Researcher: The target is a hemerythrin-like domain-containing protein from Gammaproteobacteria, possibly a single domain of it: MVPPILEPNSNPQPHDIDSEHQVQIGLLNALCDAVECDEDAAAIQDILDQLVSYSELHFMSEQLLMRMYAYPDYDDHVRDHDEMTDRLREIRDRVVNGEQSFALANAHSMKLFLLSHIRSRDHDLGAYLQRMQGAET

The starting minibinder, 79 residues long, is: DEVEELAEDFDEIVEEYEEIVEKGEESGSAKDRREFYKKKLLPLFERVKKLFLRLLEENTPEARKLAKEVLKFMKKFVQ

The predicted pose of the binder on its target:
Amino acid sequence: MVPPILEPNSNPQPHDIDSEHQVQIGLLNALCDAVECDEDAAAIQDILDQLVSYSELHFMSEQLLMRMYAYPDYDDHVRDHDEMTDRLREIRDRVVNGEQSFALANAHSMKLFLLSHIRSRDHDLGAYLQRMQGAET
Amino acid sequence: DEVEELAEDFDEIVEEYEEIVEKGEESGSAKDRREFYKKKLLPLFERVKKLFLRLLEENTPEARKLAKEVLKFMKKFVQ
């Protein structure tokens, strides 16, 4: 069963949330719901595979933009991406090895980490990109 | 077949990537190369990103295998 995806349309976020963030949040919500409902390991692994792959995609999108526009806080932003990737891969590896309780213990904190990253690092990046792209006009 | 069509699109993207990098390496300065890549690689990355997302939606064994290849290729953009 596909869990609901967060819908930001009622209060648009013009500088820090895009469609890729919405998908990441939706997959994290699906993970949290699946582990809380004790769904089988295959279902949880499928959500984790998608979450890891999609997060890598999203992080590469931001890193390419940061390089192309010479973003000053590149190193700090990439450090956050590496930490989030490492944590997601650890959750996936533990679930593959039968430790679904690890996902239960860590899914919500991972969601909070991602939300904090979006509201701080990605918000600042979005504002920077808006200024730089506007200056190119 | 949806996955086969996406695989053909991926082959085209790989060819374009190689042409863009080859031409960009002929640039005289790092600043000129960055501006060239900004104009050429960003749109191409958006195309491959959309292709990857289509593969995630298909979610067949064939789509998942290709998606791993696409994601591995996409790392070239940030390295």

Where do they meet?

Modeller: Binder helices 2 and 3 cover a helical target surface with hydrophobic Leu57, Met60, Leu64 and Met68, bordered by Glu20, Glu56 and Glu136. Every structure and binding outcome here is computed, not measured.

Researcher: Binder Lys38 touches target Met68 and Tyr69 and pairs with Glu136. Leu71 meets target Glu56 and Met60, and Val78 meets Met60, Gln63, Leu64 and Arg67. What does K38R/L71K/V78I do?

Modeller: The modelled interface improves, making this the current lead. Arg38 adds a hydrogen bond to the target's Met68 backbone, Lys71 forms a salt bridge with Glu56, and Ile78 retains the hydrophobic packing. The polar links plausibly help, though no mutation is isolated.

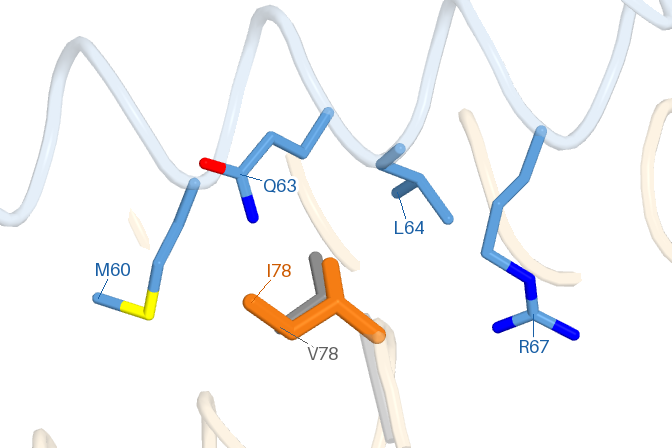
V78I (old side chain gray, new orange) beside target Met60, Gln63, Leu64 and Arg67 (blue). Only one of the repeated predictions is pictured each time, with dashes for its possible hydrogen bonds; a bond that most other predictions lack is treated as absent in the text.

Researcher: R38K/K49R/K71Q changes the residues paired with target Glu136, Glu20 and Glu56, respectively. What follows?

Modeller: Predicted affinity falls. Arg49 keeps its salt bridge but drops lysine's hydrogen bond to target Ser61. Lys38 loses the backbone bond, and Gln71 offers only a neutral hydrogen bond. Each loss could contribute.

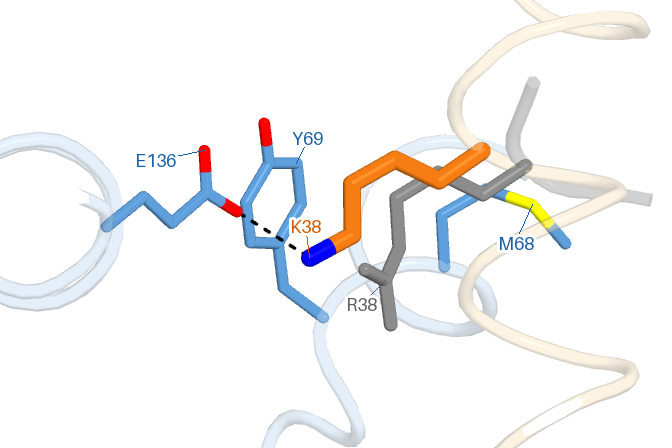
R38K with target Met68, Tyr69 and Glu136.

Researcher: And F45Q/K75S/F77I? Phe45 covers target Met60, Ser61 and Leu64, Lys75 grazes Met60, and Phe77 touches Leu64.

Modeller: Computed binding drops sharply. Gln45 bonds to the target's Ser61 backbone but leaves Met60, while Ser75 and Ile77 keep their predecessors' contacts. A polar bond probably cannot replace the lost aromatic packing.

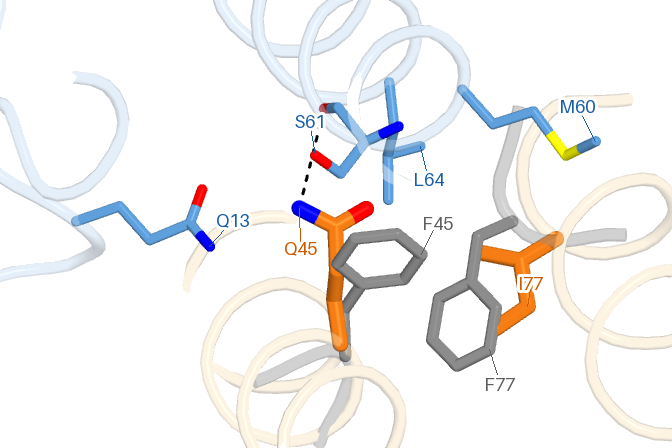
F45Q/F77I with target Met60, Ser61 and Leu64.

Researcher: Arg34 rests against target Met68, Phe45 against Met60 and Leu64, and Lys49 pairs with Glu20. How does R34A/F45Y/K49E fare?

Modeller: It is computed to be highly unfavorable, with no reliable placement of the binder. Repulsion between Glu49 and target Glu20 is one possible cause.

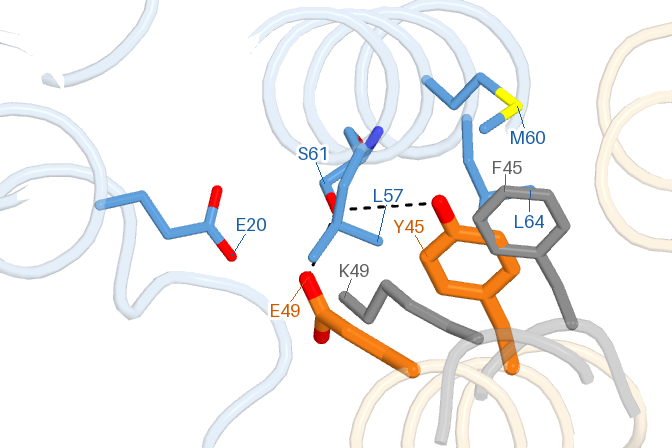
F45Y/K49E with target Glu20, Leu57, Met60 and Leu64.

Researcher: What about Y37F/F52Y/L56F, at residues touching target Met68, Leu57 and Ser53, respectively?

Modeller: Predicted binding is essentially unchanged, so the current lead stays. Those contacts persist, and Phe56 also reaches target Gln50. Similar packing may explain the tie.

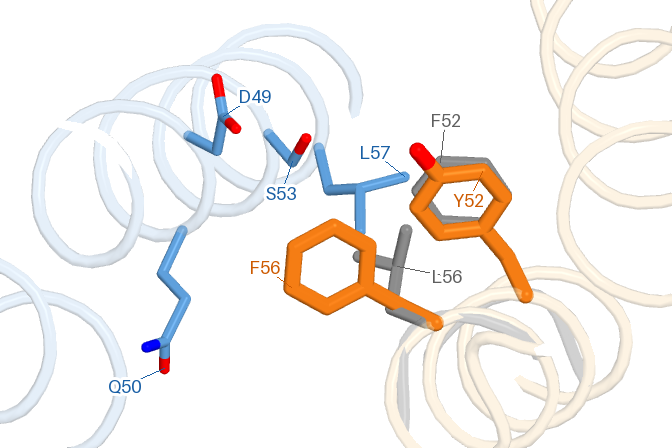
F52Y/L56F with target Gln50, Ser53 and Leu57.

Researcher: Leu42 sits against target Leu64, Leu65 and Met68. Asn59 has no steady partner, and Gln79 brushes target Arg67. What comes of L42F/N59S/Q79N?

Modeller: The modelled interface deteriorates. Phe42 adds target Tyr69, Asn79's backbone bonds to Arg67, and Ser59 remains unengaged. These contacts don't explain the decline.

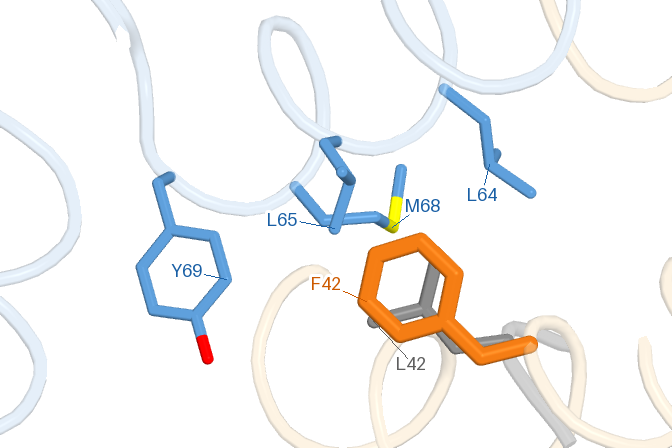
L42F with target Leu64, Leu65, Met68 and Tyr69.

Researcher: And R38Q/L56T/F77N? Arg38 engages target Met68, Tyr69 and Glu136, Leu56 touches Ser53, and Phe77 touches Leu64.

Modeller: Predicted affinity falls steeply, and the binding arrangement becomes uncertain. Removing both a salt-bridging charge and a hydrophobic ring may be responsible.

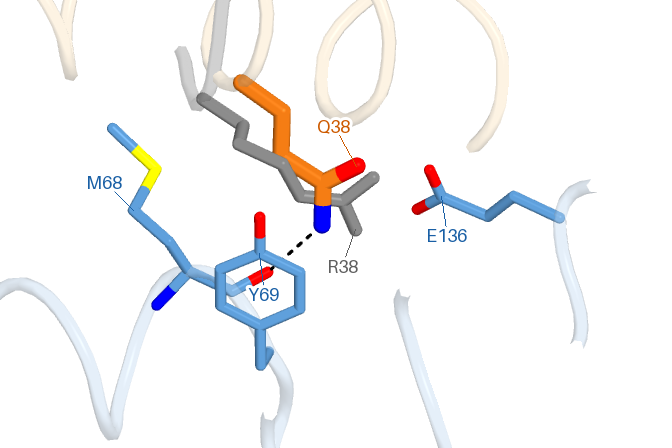
R38Q with target Met68, Tyr69 and Glu136.

Researcher: Phe52 touches target Leu57, Leu53 touches Tyr54 and Leu57, and Ile78 meets Met60, Gln63 and Leu64. What does F52Y/L53A/I78N give?

Modeller: Predicted binding is reduced. Tyr52 holds its contact, but Ala53 has no steady partner. Asn78 gains hydrogen bonds to the target backbone while giving up packing against Met60. Lost hydrophobic contact probably outweighs those bonds.

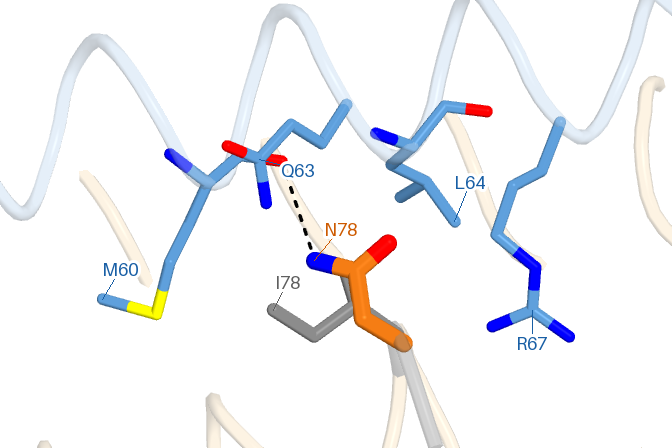
I78N with target Met60, Gln63, Leu64 and Arg67.

Researcher: How about E46Q/M74F/Q79H? Glu46 lacks a steady partner, Met74 lies against target Leu57 and Met60, and Gln79 skims Arg67.

Modeller: Computed binding goes far down. Gln46 reaches target Pro12, His79 disengages, and Phe74 keeps methionine's partners. However, binder Arg34, Leu42 and Phe45 lose packing, so the rigid ring may disturb the surrounding fit.

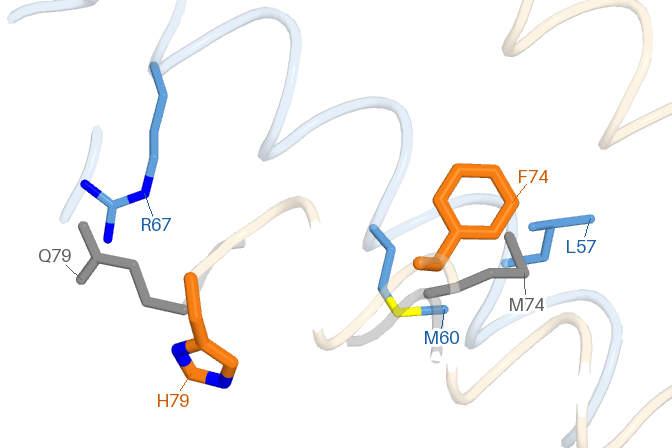
M74F/Q79H with target Leu57, Met60 and Arg67.

Researcher: R34I/E46K/K71L alters the residue on target Met68, the unpartnered Glu46, and the partner of target Glu56. What happens?

Modeller: The modelled interface deteriorates badly. Ile34 only grazes target Met68, Lys46 touches Ser10, and Leu71 rests against Glu56 and Met60. Losing the salt bridge likely contributes.

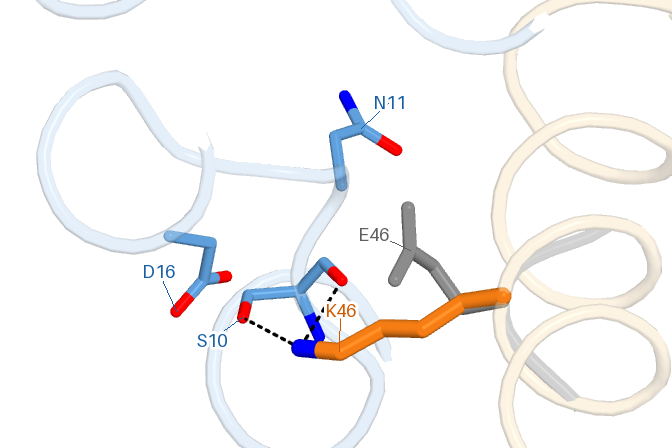
E46K with target Ser10, Asn11 and Asp16.

Researcher: Arg38 bonds to the target's Met68 backbone, Phe52 touches Leu57, and Ile78 reaches Leu64. What of R38K/F52I/I78V?

Modeller: Predicted binding is greatly reduced. Ile52 still meets target Leu57, but Lys38 lacks the backbone bond and Val78 falls short of Leu64. The larger side chains seem to fit better.

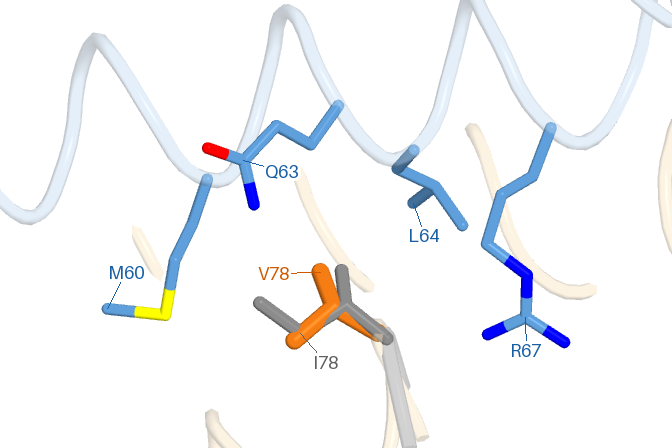
I78V with target Met60, Gln63, Leu64 and Arg67.

Researcher: And F45N/E46K/L56S? Phe45 covers target Met60 and Leu64, Glu46 is unpartnered, and Leu56 touches target Ser53.

Modeller: This variant is computed to be strongly unfavorable, without a dependable bound structure. Small, polar asparagine is probably a poor substitute for the ring.

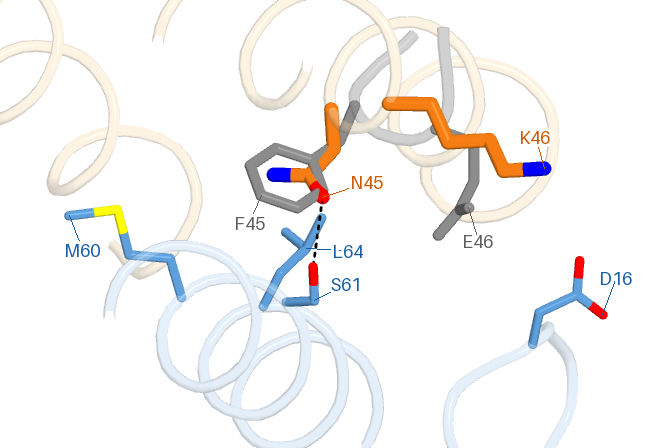
F45N/E46K with target Asp16, Met60, Ser61 and Leu64.

Researcher: What does R34M/F45K/L53E do? The old residues contact target Met68, the Met60–Leu64 patch, and Tyr54 with Leu57, respectively.

Modeller: Predicted affinity plunges. Met34 keeps its contact. Lys45 and Glu53 hydrogen-bond to target Ser61 and Tyr54 but abandon Met60 and Leu57. Charges appear ill suited to this greasy surface.

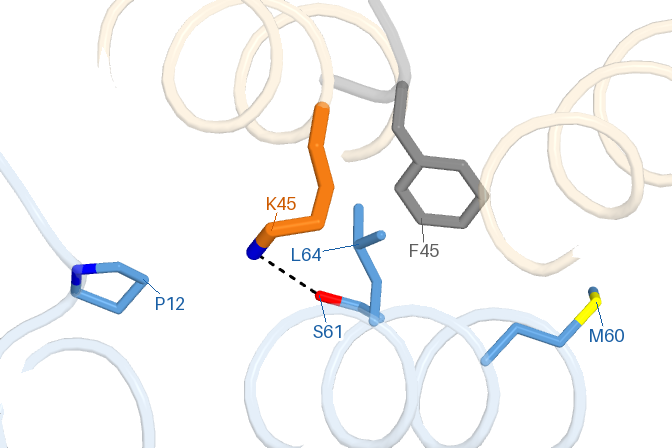
F45K with target Met60, Ser61 and Leu64.

Researcher: Leu42 meets target Leu64, Leu65 and Met68, Leu56 meets Ser53, and Met74 spans Leu57 and Met60. How does L42I/L56W/M74Q turn out?

Modeller: Computed binding goes down markedly. Ile42 retains its partners and Trp56 shifts to target Asp49. Gln74 and binder Phe52 both lose target Leu57, whose uncovering may be the cost.

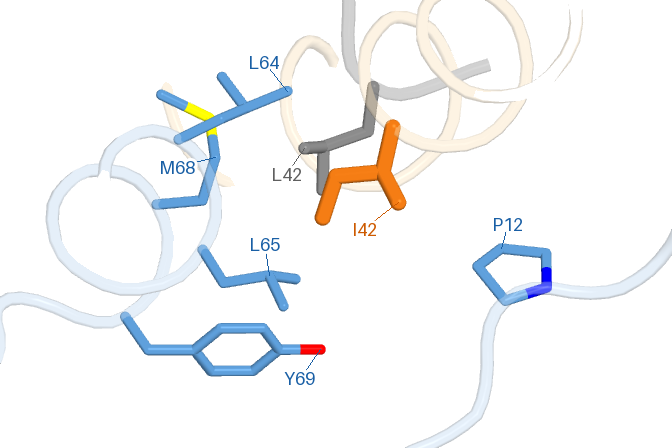
L42I with target Leu64, Leu65 and Met68.

Researcher: And Y37F/F45S/K71F? Tyr37 started against target Met68, Phe45 covers Met60, Ser61 and Leu64, and Lys71 pairs with Glu56.

Modeller: The modelled interface deteriorates severely. Phe37 has no steady contact, Ser45 keeps only target Leu64, and Phe71 touches Glu56 and Met60 without a charge. The latter two likely sacrifice packing and ion pairing.

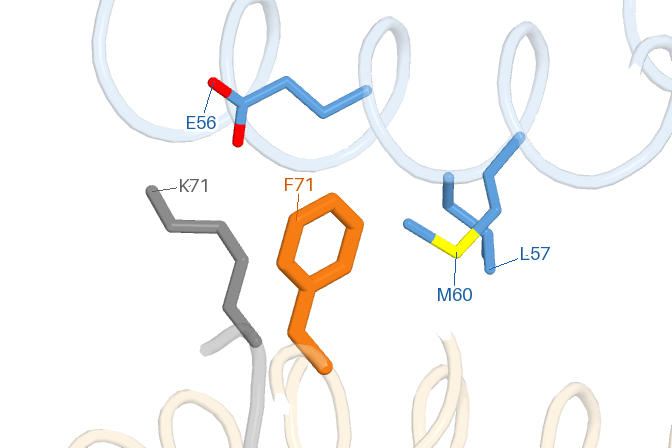
K71F with target Glu56, Leu57 and Met60.

Researcher: Leu53 touches target Tyr54 and Leu57, Leu56 touches Ser53, and Asn59 is unpartnered. What about L53F/L56K/N59D?

Modeller: Predicted binding is about level, and the current lead stands. Phe53 keeps leucine's partners, Lys56 just brushes target Ser53, and Asp59 stays unengaged. Position 53 apparently accepts another large hydrophobe.

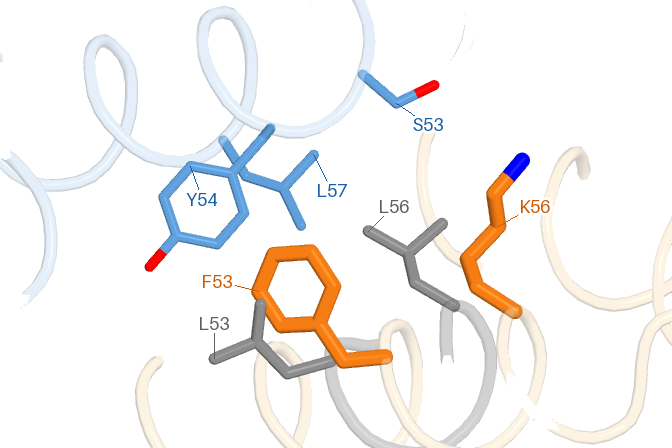
L53F/L56K with target Ser53, Tyr54 and Leu57.

Researcher: What does R34Q/F52Y/L55S do? Arg34 leans on target Met68, Phe52 on Leu57, and Leu55 has no steady partner.

Modeller: Predicted affinity rises, and this becomes the current lead. Gln34 hydrogen-bonds to the target backbone at Arg67 and Met68, Tyr52 keeps Leu57, and Ser55 stays unengaged. The amide's bonds are a plausible explanation, though the mutations aren't separated.

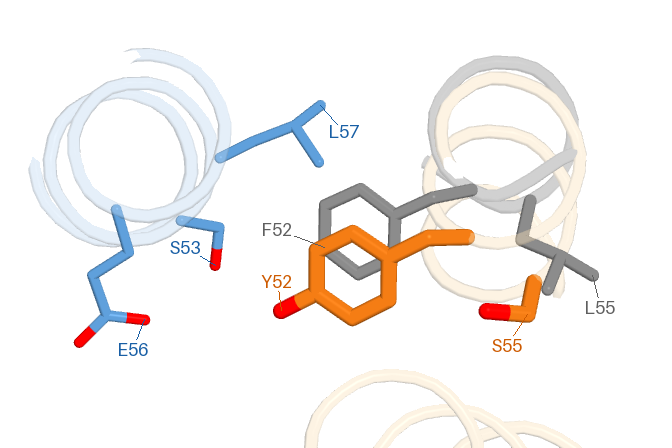
F52Y/L55S with target Ser53, Glu56 and Leu57.

Researcher: Leu42 meets target Leu64, Leu65 and Met68, Lys49 pairs with Glu20, and Tyr52 touches Leu57. How does L42R/K49D/Y52F fare?

Modeller: Predicted binding is drastically reduced, and no trustworthy arrangement emerges. Arg42 would bring charge into a hydrophobic patch, and Asp49 would probably repel target Glu20.

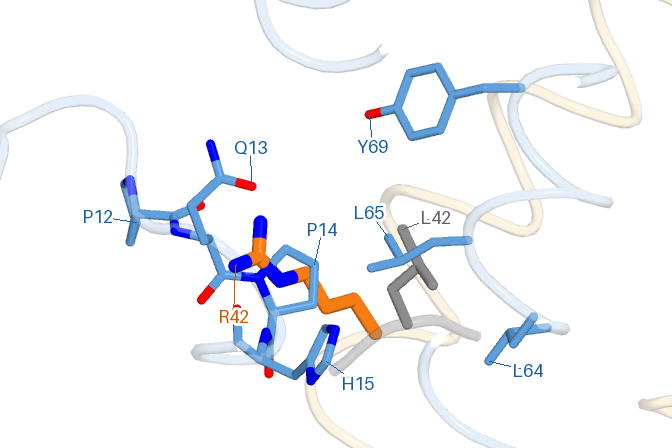
L42R with target Leu64, Leu65 and Tyr69.

Researcher: And Y52L/K71Y/F77Y? Tyr52 touches target Leu57, Lys71 pairs with Glu56 near Arg89, and Phe77 touches Leu64.

Modeller: Computed binding falls heavily, and the binder sits differently. Leu52 moves to target Met60, Tyr71 meets Pro12, Leu57, Ser61 and Leu64, and Tyr77 disengages. Losing the salt bridge may contribute, but the shift obscures individual effects.

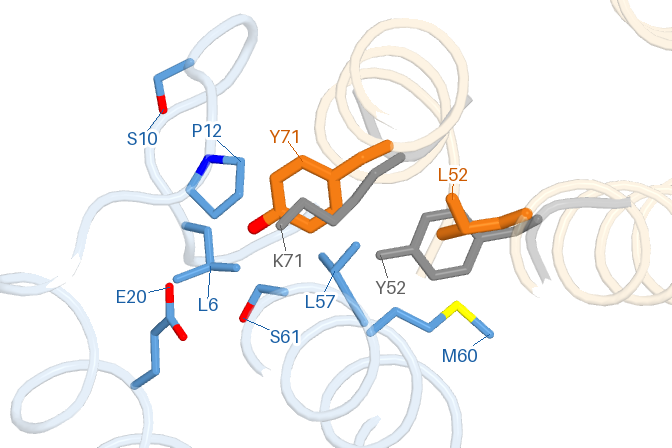
Y52L/K71Y with target Pro12, Leu57, Met60 and Ser61.

Researcher: Which design comes out best overall?

Modeller: The one carrying R34Q/K38R/F52Y/L55S/L71K/V78I. Its interface is confidently modelled, and predicted binding is improved over the start.

Its sequence is: DEVEELAEDFDEIVEEYEEIVEKGEESGSAKDRQEFYRKKLLPLFERVKKLYLRSLEENTPEARKLAKEVKKFMKKFIQ

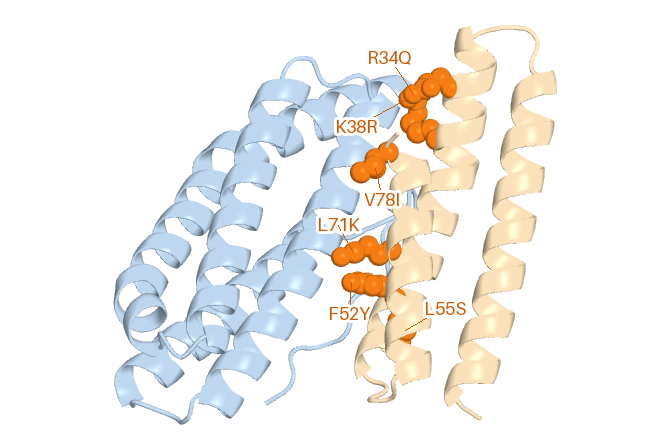
The final complex, target pale blue and binder pale orange, with mutated side chains as orange spheres.

Researcher: What does this target want from a binder?

Modeller: The predictions favor a hydrophobic center with polar links around it. Binder Leu42, Phe45, Met74, Phe77 and Ile78 cover target Leu57, Met60, Leu64 and Met68, helped by an aromatic at 52 and leucine or phenylalanine at 53. Binder Arg38, Lys49 and Lys71 pair with target Glu136, Glu20 and Glu56, while Gln34 and Arg38 bond to the target backbone. Binder position 56 looks more forgiving.

Although the mutations always come in groups, the predictions argue against small or polar residues in the center, especially at 45, against acids at 49, and against removing the positive charge at 38 or 71.